The target is a putative minor capsid protein 2, or possibly one domain of it. The site considered here is mostly helical, with a few loop residues, and mixes charged and polar side chains with hydrophobic ones.

Target sequence: MIRIKAKMQWNTDPKVKVTKALEKAQVVLDEQVLKDSNYFIPKDTGQLEDSSIIASRIGEGELIWDTKYARKVYYGVDINFHTDMNPNAQALWFEAAKSRFLSDWVRAAGQEVKDNI

The binder is an antibody Fv with the starting sequence: VH: QITLKESGPTLVKPTQTLTLTCTFSGFVLNTWDVSVSWIRQPPGKALEWLASINSKGIEFNNPSLKSRLTVTKDTSKNQVVLTMTNMDPVDTATYYCARARYIGKVINIADIWGQGTLVTVSS VL: DIQMTQSPSSLSTSVGDRVTITCRASQDIYIDLAWYQQKPGKAPKLLIYAASTLQSGVASRFSGSGSGTDFTFTISSLQPEDVATYFCQQSLRYPYTFGQGTKLEIK

In silico complex, binder last:
Amino acid sequence: MIRIKAKMQWNTDPKVKVTKALEKAQVVLDEQVLKDSNYFIPKDTGQLEDSSIIASRIGEGELIWDTKYARKVYYGVDINFHTDMNPNAQALWFEAAKSRFLSDWVRAAGQEVKDNI
Amino acid sequence: QITLKESGPTLVKPTQTLTLTCTFSGFVLNTWDVSVSWIRQPPGKALEWLASINSKGIEFNNPSLKSRLTVTKDTSKNQVVLTMTNMDPVDTATYYCARARYIGKVINIADIWGQGTLVTVSS
Amino acid sequence: DIQMTQSPSSLSTSVGDRVTITCRASQDIYIDLAWYQQKPGKAPKLLIYAASTLQSGVASRFSGSGSGTDFTFTISSLQPEDVATYFCQQSLRYPYTFGQGTKLEIK
């Protein structure tokens, strides 16, 4: 099991309108982070990706890859992954996505907040 | 069997507000991986995604139309309601509601569609 | 916004022919692409999702391939009932966007 928290942090307690906007932004963030992380995920049967749909809590900032082998593959930087099914396959797929897309994630979530206040 | 059906006015005058209801059966809107989407198609033109609403009642709107769209749900009636303000003749289109799902690969897929309702905006 | 460009915009071929339609995304969408069939006067019907996975109940003559930005939809042997407009759609990022469609006709 690999569990990632992709939760936004507030500086102050928001008003009700701002709270609703933050809820929408959290859903956008979780969906984007999950999709972008799965861009790098090693793929054989797709079971690892599929587990992230079932186990993750979209809107609550919890992204979870829930297979028995998830930790072994995530930290397996020495593993030669097949690229026939996913040419971007690598270990540490969340960190790979973060290094490439973090600014896009922050922008998308921020824009969603701005659009709803 | 899963079905969705759009209902509401077929003729609207410019500047009026359109309200369409999607009534569905055969599924419930109660898990994060299922949503209802509104999509429209002007005659002879491409499909345009308008909005979606998830099981928590959180709506996502096409930014080009965001200030004009509101989507709500009534869980007890298995209904989703689209409200679109300040209608204009360019908004003449067939309006569909559809069930959308995340299937296996983190994909929001409209797998079951309603029959659609043509809404004409004219004087 | 991610733009989806289909080619060709229309196509006229004979029953039994192999049909190929392409869809290009303006940026990498992984495999987050679906293909829909829309017959005249009807709602769209999902045929293929995840670029290559056939929806349940869809005839095996339909197939899809591709990843990243370039995608292909194929009908291996055209049937009379396949006269329709075909659309691709990306669902990776909001707003979800459709290709402009490919109108398929029989000569």
């Amino acid at each position: 099991m690999i569990r990632i928290k992709a939760k936004m942090q507030w500086n102050t307690d928001p008003k009700v309108k701002v709270t609703k906007a933050l809820e929408k932004a959290q859903v956008v963030l979780d969906e984007q982070v999950l999709k972008d992380s799965n861009y790098f995920i090693p793929k054989d049967t797709g079971q690892l990706e599929d587990s992230s749909i079932i186990a993750s809590r979209i809107g609550e900032g919890e992204l979870i890859w829930d297979t028995k082998y998830a930790r072994k593959v995530y930290y397996g930087v020495d593993i030669n992954f097949h690229t026939d099914m996913n040419p971007n396959a690598q270990a540490l797929w969340f960190e790979a996505a973060k290094s490439r897309f973090l600014s896009d994630w922050v922008r998308a979530a921020g824009q969603e907040v701005k659009d709803n206040i | 069997q899963i079905t969705l059906k759009e209902s509401g006015p077929t003729l609207v005058k410019p500047t009026q507000t359109l309200t369409l209801t999607c009534t569905f059966s055969g599924f419930v809107l109660n898990t994060w991986d299922v949503s209802v989407s509104w999509i429209r198609q002007p005659p002879g033109k491409a499909l345009e995604w308008l909005a979606s609403i998830n099981s928590k009642g959180i709506e996502f709107n096409n930014p080009s139309l965001k200030s004009r769209l509101t989507v709500t749900k009534d869980t007890s009636k298995n209904q989703v309601v689209l409200t679109m303000t300040n209608m204009d003749p360019v908004d003449t289109a067939t309006y569909y509601c559809a069930r959308a799902r995340y299937i296996g690969k983190v994909i929001n897929i409209a797998d079951i569609w309603g029959q659609g309702t043509l809404v004409t905006v004219s004087s | 916004d991610i733009q989806m460009t289909q080619s060709p915009s229309s196509l006229s071929t004979s029953v039994g022919d192999r049909v190929t339609i392409t869809c290009r995304a303006s940026q990498d969408i992984y495999i987050d692409l679906a293909w829909y069939q829309q017959k005249p006067g009807k709602a769209p019907k999902l045929l293929i999702y995840a670029a290559s996975t056939l929806q349940s109940g869809v005839a095996s003559r339909f197939s899809g391939s591709g990843s990243g930005t370039d995608f292909t939809f194929t009908i291996s042997s055209l049937q009379p009932e396949d006269v329709a407009t075909y659309f691709c759609q990306q669902s990776l990022r909001y707003p979800y966007t459709f290709g402009q469609g490919t109108k398929l006709e029989i000569k």

Binder residues are marked HC (heavy chain) or LC (light chain) and numbered sequentially along each chain; unmarked residues belong to the target. Every structure and every effect on binding described here is computed, and none is measured. Each round compares a swap with the reference, the best design so far. At first this is the starting design, which has no reliable placement on the target.

The first round, HC G104K, is predicted to bind worse than the start. It replaces a flexible glycine in CDR-H3 with a long, positively charged residue. Neither design is placed with confidence, so contacts cannot explain the difference.

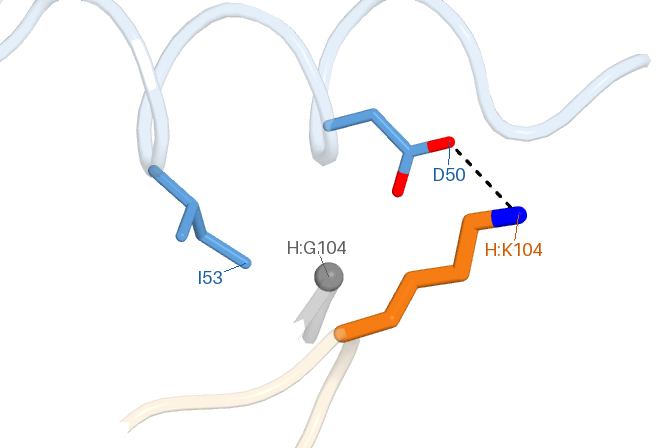
HC G104K with target Asp50 and Ile53; in the close-ups the old side chain is gray, the new one orange and target residues blue. Throughout, dashed lines are the polar contacts of just the one model drawn; the text counts only contacts that most of the models share.

HC V106G, in the same loop, scores about level with the reference. Removing the branched side chain should give the backbone more freedom, but the binding mode remains uncertain, and valine stays.

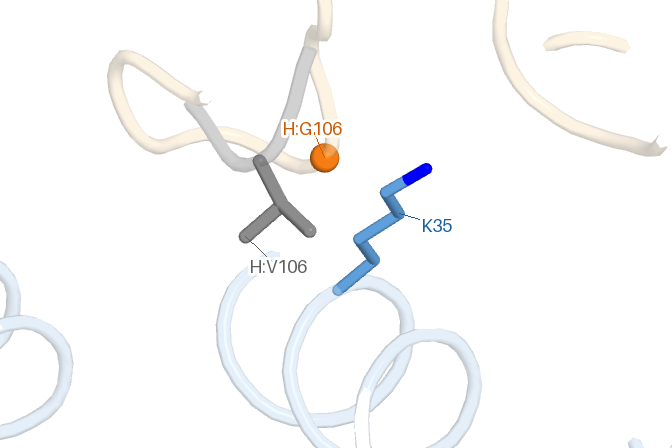
HC V106G with target Lys35, the old binder laid onto the new pose.

With HC V106W, predicted affinity is lower. A large aromatic side chain at this position also leaves the placement unresolved, so the decline cannot be traced to a particular contact.

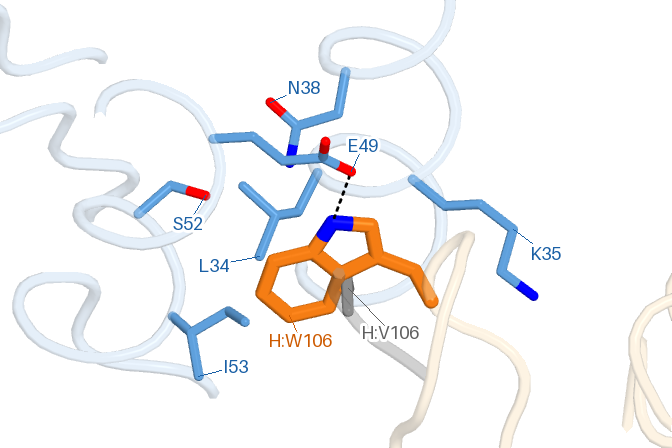
HC V106W with target Leu34, Lys35, Asn38, Glu49, Ser52 and Ile53.

HC V106A scores far above the start and becomes the reference. The Fv now takes up a defined position, although HC Ala106 itself has no consistent contact with the target. The benefit is therefore probably indirect. One reading that fits all four residues is that valine and tryptophan are too bulky for a productive loop conformation, while glycine leaves the loop too mobile.

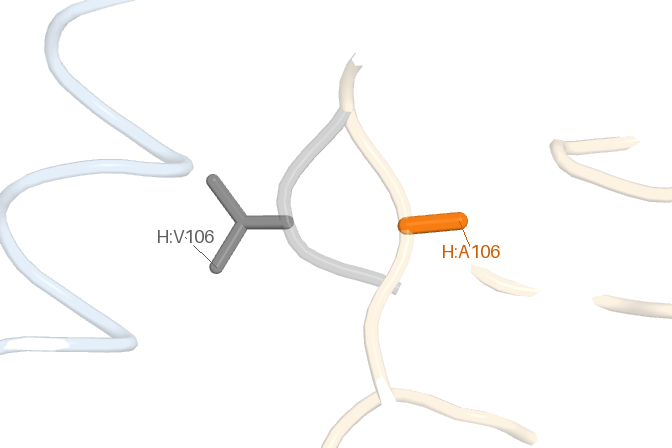
HC V106A, the old binder laid onto the new pose, with no target residue near enough to draw.

Made on this alanine background, HC I107P is expected to hurt binding. The CDR-H3 isoleucine only grazes Glu31 and Gln32, and proline makes similarly faint contact with Glu31 and Lys35. Elsewhere, the backbone hydrogen bond from LC Leu92 to Gln32 disappears. Proline restricts the backbone, and it may reshape the loop enough to disturb the neighbouring light chain.

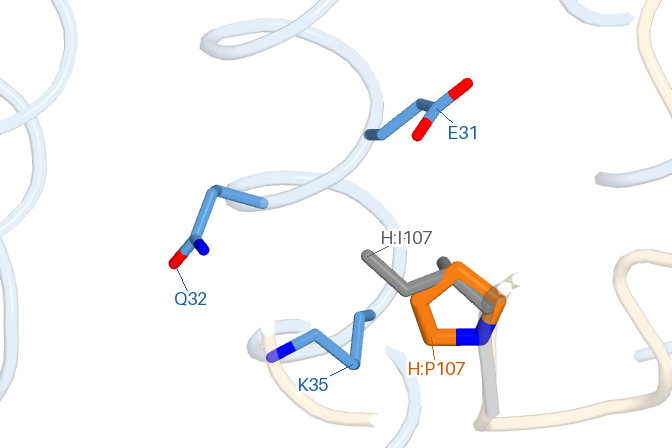
HC I107P with target Glu31, Gln32 and Lys35.

In CDR-H2, HC F60E is predicted to bind far worse. The phenylalanine rests against Lys24 and Val27, whereas the glutamate variant has no dependable pose at all. A carboxylate is probably a poor substitute for a ring lying against valine and the aliphatic stem of lysine, even with a positive charge nearby.

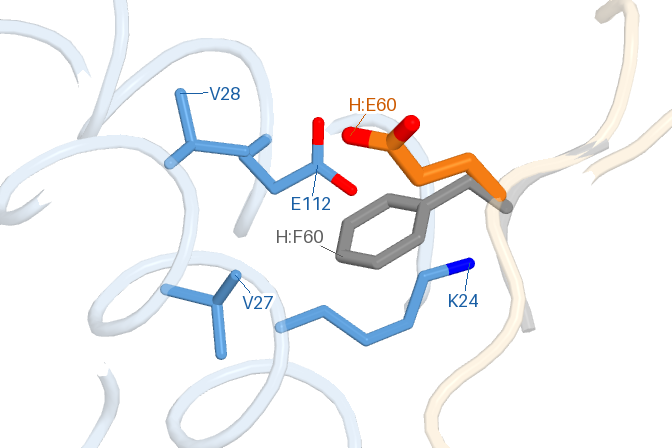
HC F60E, laid onto the earlier design's pose, with target Lys24, Val27, Val28 and Glu112.

The adjacent swap, HC E59D, leaves predicted affinity essentially unchanged and is not kept. Both residues hydrogen-bond to Lys24 through their backbone, and aspartate adds a salt bridge to the same lysine. The ion pair may gain little more than it costs to strip water from the two charges.

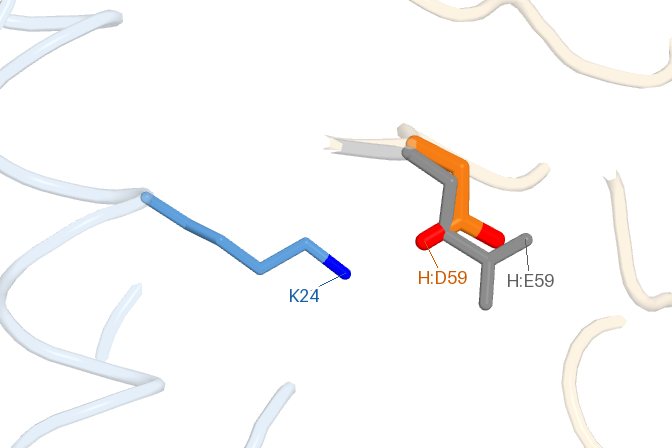
HC E59D with target Lys24.

Back in CDR-H3, HC K105R is expected to help, and it joins HC V106A in the reference. Lysine lies against Tyr39 and forms a salt bridge with Glu49, but it also sits near the like charge of Lys43. Arginine retains the Tyr39 contact and has neither charge interaction. Relief of the repulsion, or a better fit of the flat guanidinium group against tyrosine, may outweigh the lost bridge.

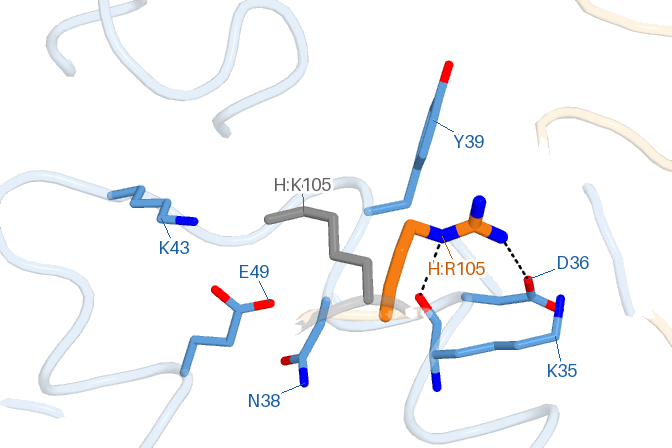
HC K105R with target Lys35, Asp36, Asn38, Tyr39, Lys43 and Glu49.

Predicted affinity is higher with LC Y30R, which is carried forward too. In CDR-L1, tyrosine contacts Phe101 and hydrogen-bonds to Asp104. Arginine keeps the Phe101 contact and forms salt bridges with Asp36 and Asp104, which plausibly more than offset its closeness to the positive Lys35. HC Tyr102 also shifts its hydrogen bond from the backbone of Lys35 to Asn38, so the gain need not be wholly local.

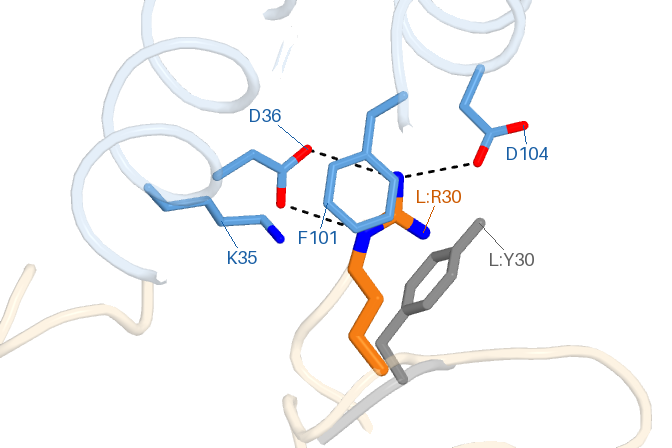
LC Y30R with target Lys35, Asp36, Phe101 and Asp104.

HC V28S makes no appreciable difference to predicted binding, and the reference stands. Neither valine nor serine at this CDR-H1 position stays in touch with the target, which is consistent with its tolerance of a change in polarity.

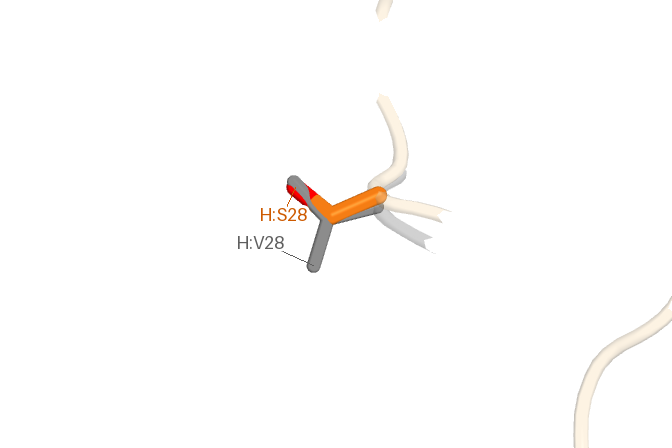
HC V28S, with no target residue near enough to draw.

The next round, HC Y102R, scores below the reference. The CDR-H3 tyrosine lies against Lys35 and Ile53 and hydrogen-bonds to Asn38. Arginine retains only Ile53 among these partners and adds a salt bridge to Glu31, while HC Arg105 gains hydrogen bonds with Lys35 but approaches its positive charge. Meanwhile HC Trp32 loses contact with Leu34, HC Asp33 with Ile53, and HC Lys56 with the backbone of target Ile58. The new ion pair appears to come at the expense of the wider heavy-chain fit.

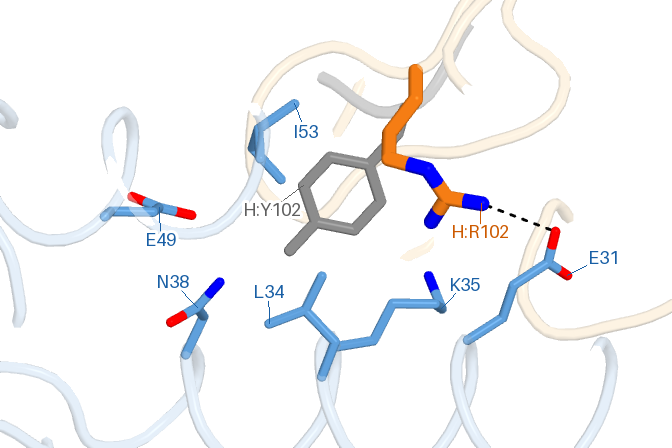
HC Y102R with target Glu31, Leu34, Lys35, Asn38, Glu49 and Ile53.

LC Y94L, in CDR-L3, is predicted to bind about as well as the reference and is not adopted. Tyrosine both packs against Glu112 and hydrogen-bonds to it, whereas leucine merely brushes Val28 and Glu112. HC Arg105 also loses a hydrogen bond to Asn86. In return, HC Phe60 reaches Glu112, LC Arg30 settles against Asp36, and LC Arg93 hydrogen-bonds to Gln32. These gains and losses may roughly cancel.

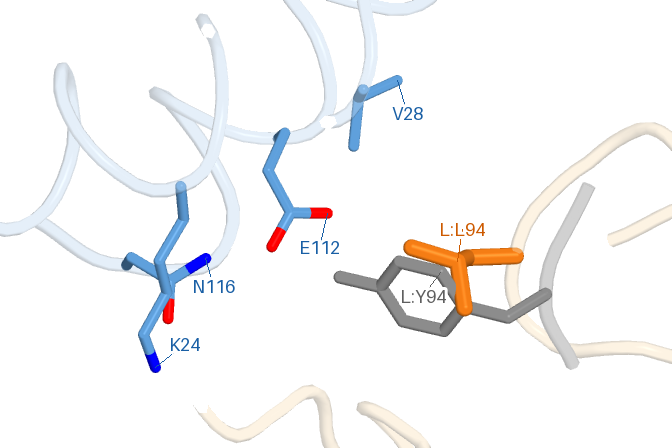
LC Y94L with target Lys24, Val28, Glu112 and Asn116.

For LC D32G, predicted affinity is far lower. The CDR-L1 aspartate forms a salt bridge with Lys35, and with glycine the Fv can no longer be placed reliably. The bridge may anchor the light chain and balance the charge of Lys35 near LC Arg30, although added loop flexibility could also contribute to the drop.

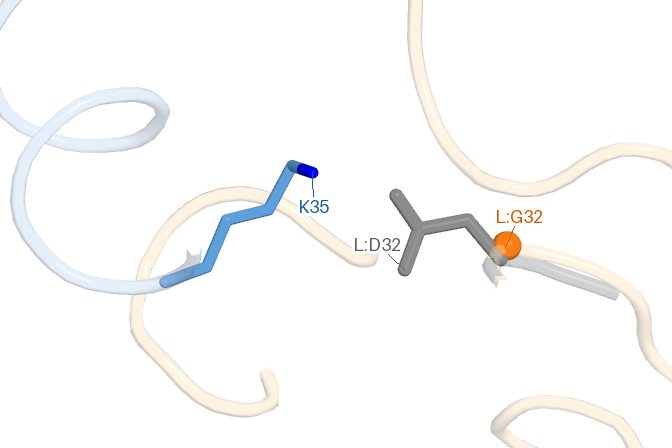
LC D32G, laid onto the earlier design's pose, with target Lys35.

HC F60L scores far below the reference. Leucine touches Lys24, Val27 and Val28 just as phenylalanine does, so its own partners do not explain the result. Around it, hydrogen bonds are lost between HC Lys56 and target Ile58, HC Glu59 and Lys24, and HC Lys66 and Asp115. A new hydrogen bond from HC Trp32 to the backbone of Ser56, and new packing of HC Ile58 against Val27 and HC Glu59 against Lys24, apparently fail to compensate. Taken with the glutamate variant, this suggests that the ring's size and shape matter beyond its hydrophobicity.

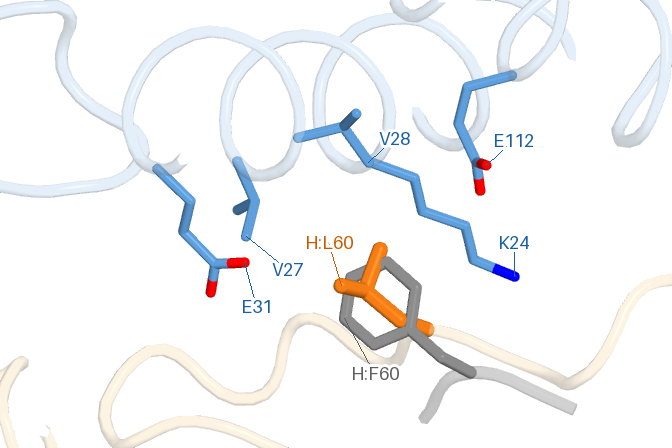
HC F60L with target Lys24, Val27, Val28, Glu31 and Glu112.

The best design overall combines HC V106A/K105R with LC Y30R. It has a confidently modelled interface and is predicted to bind far better than the start.

Final sequence: VH: QITLKESGPTLVKPTQTLTLTCTFSGFVLNTWDVSVSWIRQPPGKALEWLASINSKGIEFNNPSLKSRLTVTKDTSKNQVVLTMTNMDPVDTATYYCARARYIGRAINIADIWGQGTLVTVSS VL: DIQMTQSPSSLSTSVGDRVTITCRASQDIRIDLAWYQQKPGKAPKLLIYAASTLQSGVASRFSGSGSGTDFTFTISSLQPEDVATYFCQQSLRYPYTFGQGTKLEIK

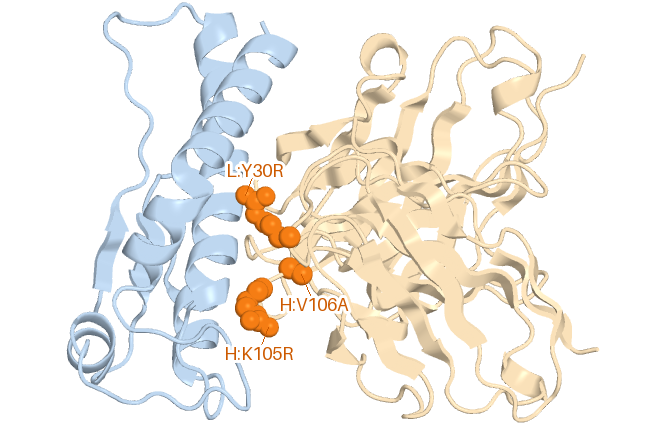
The whole final complex, with the target pale blue, the binder pale orange and the side chains that differ from the start as orange spheres.

Against this target, the predictions favor phenylalanine at HC 60, covering Lys24, Val27 and Val28, and aspartate at LC 32, paired with Lys35. They prefer arginine at LC 30, where it reaches Asp36 and Asp104, and at HC 105, beside Tyr39. Tyrosine suits HC 102, next to Lys35, Asn38 and Ile53, while HC 106 does best with alanine, probably for the sake of loop shape. HC Trp32 also sits against Glu31, Leu34, Ile53 and Ile58 of the target, though no swap tests its importance. The predictions disfavor bulk at HC 106, proline at HC 107, lysine at HC 104 on the starting background, and a new salt bridge that comes at the cost of established packing.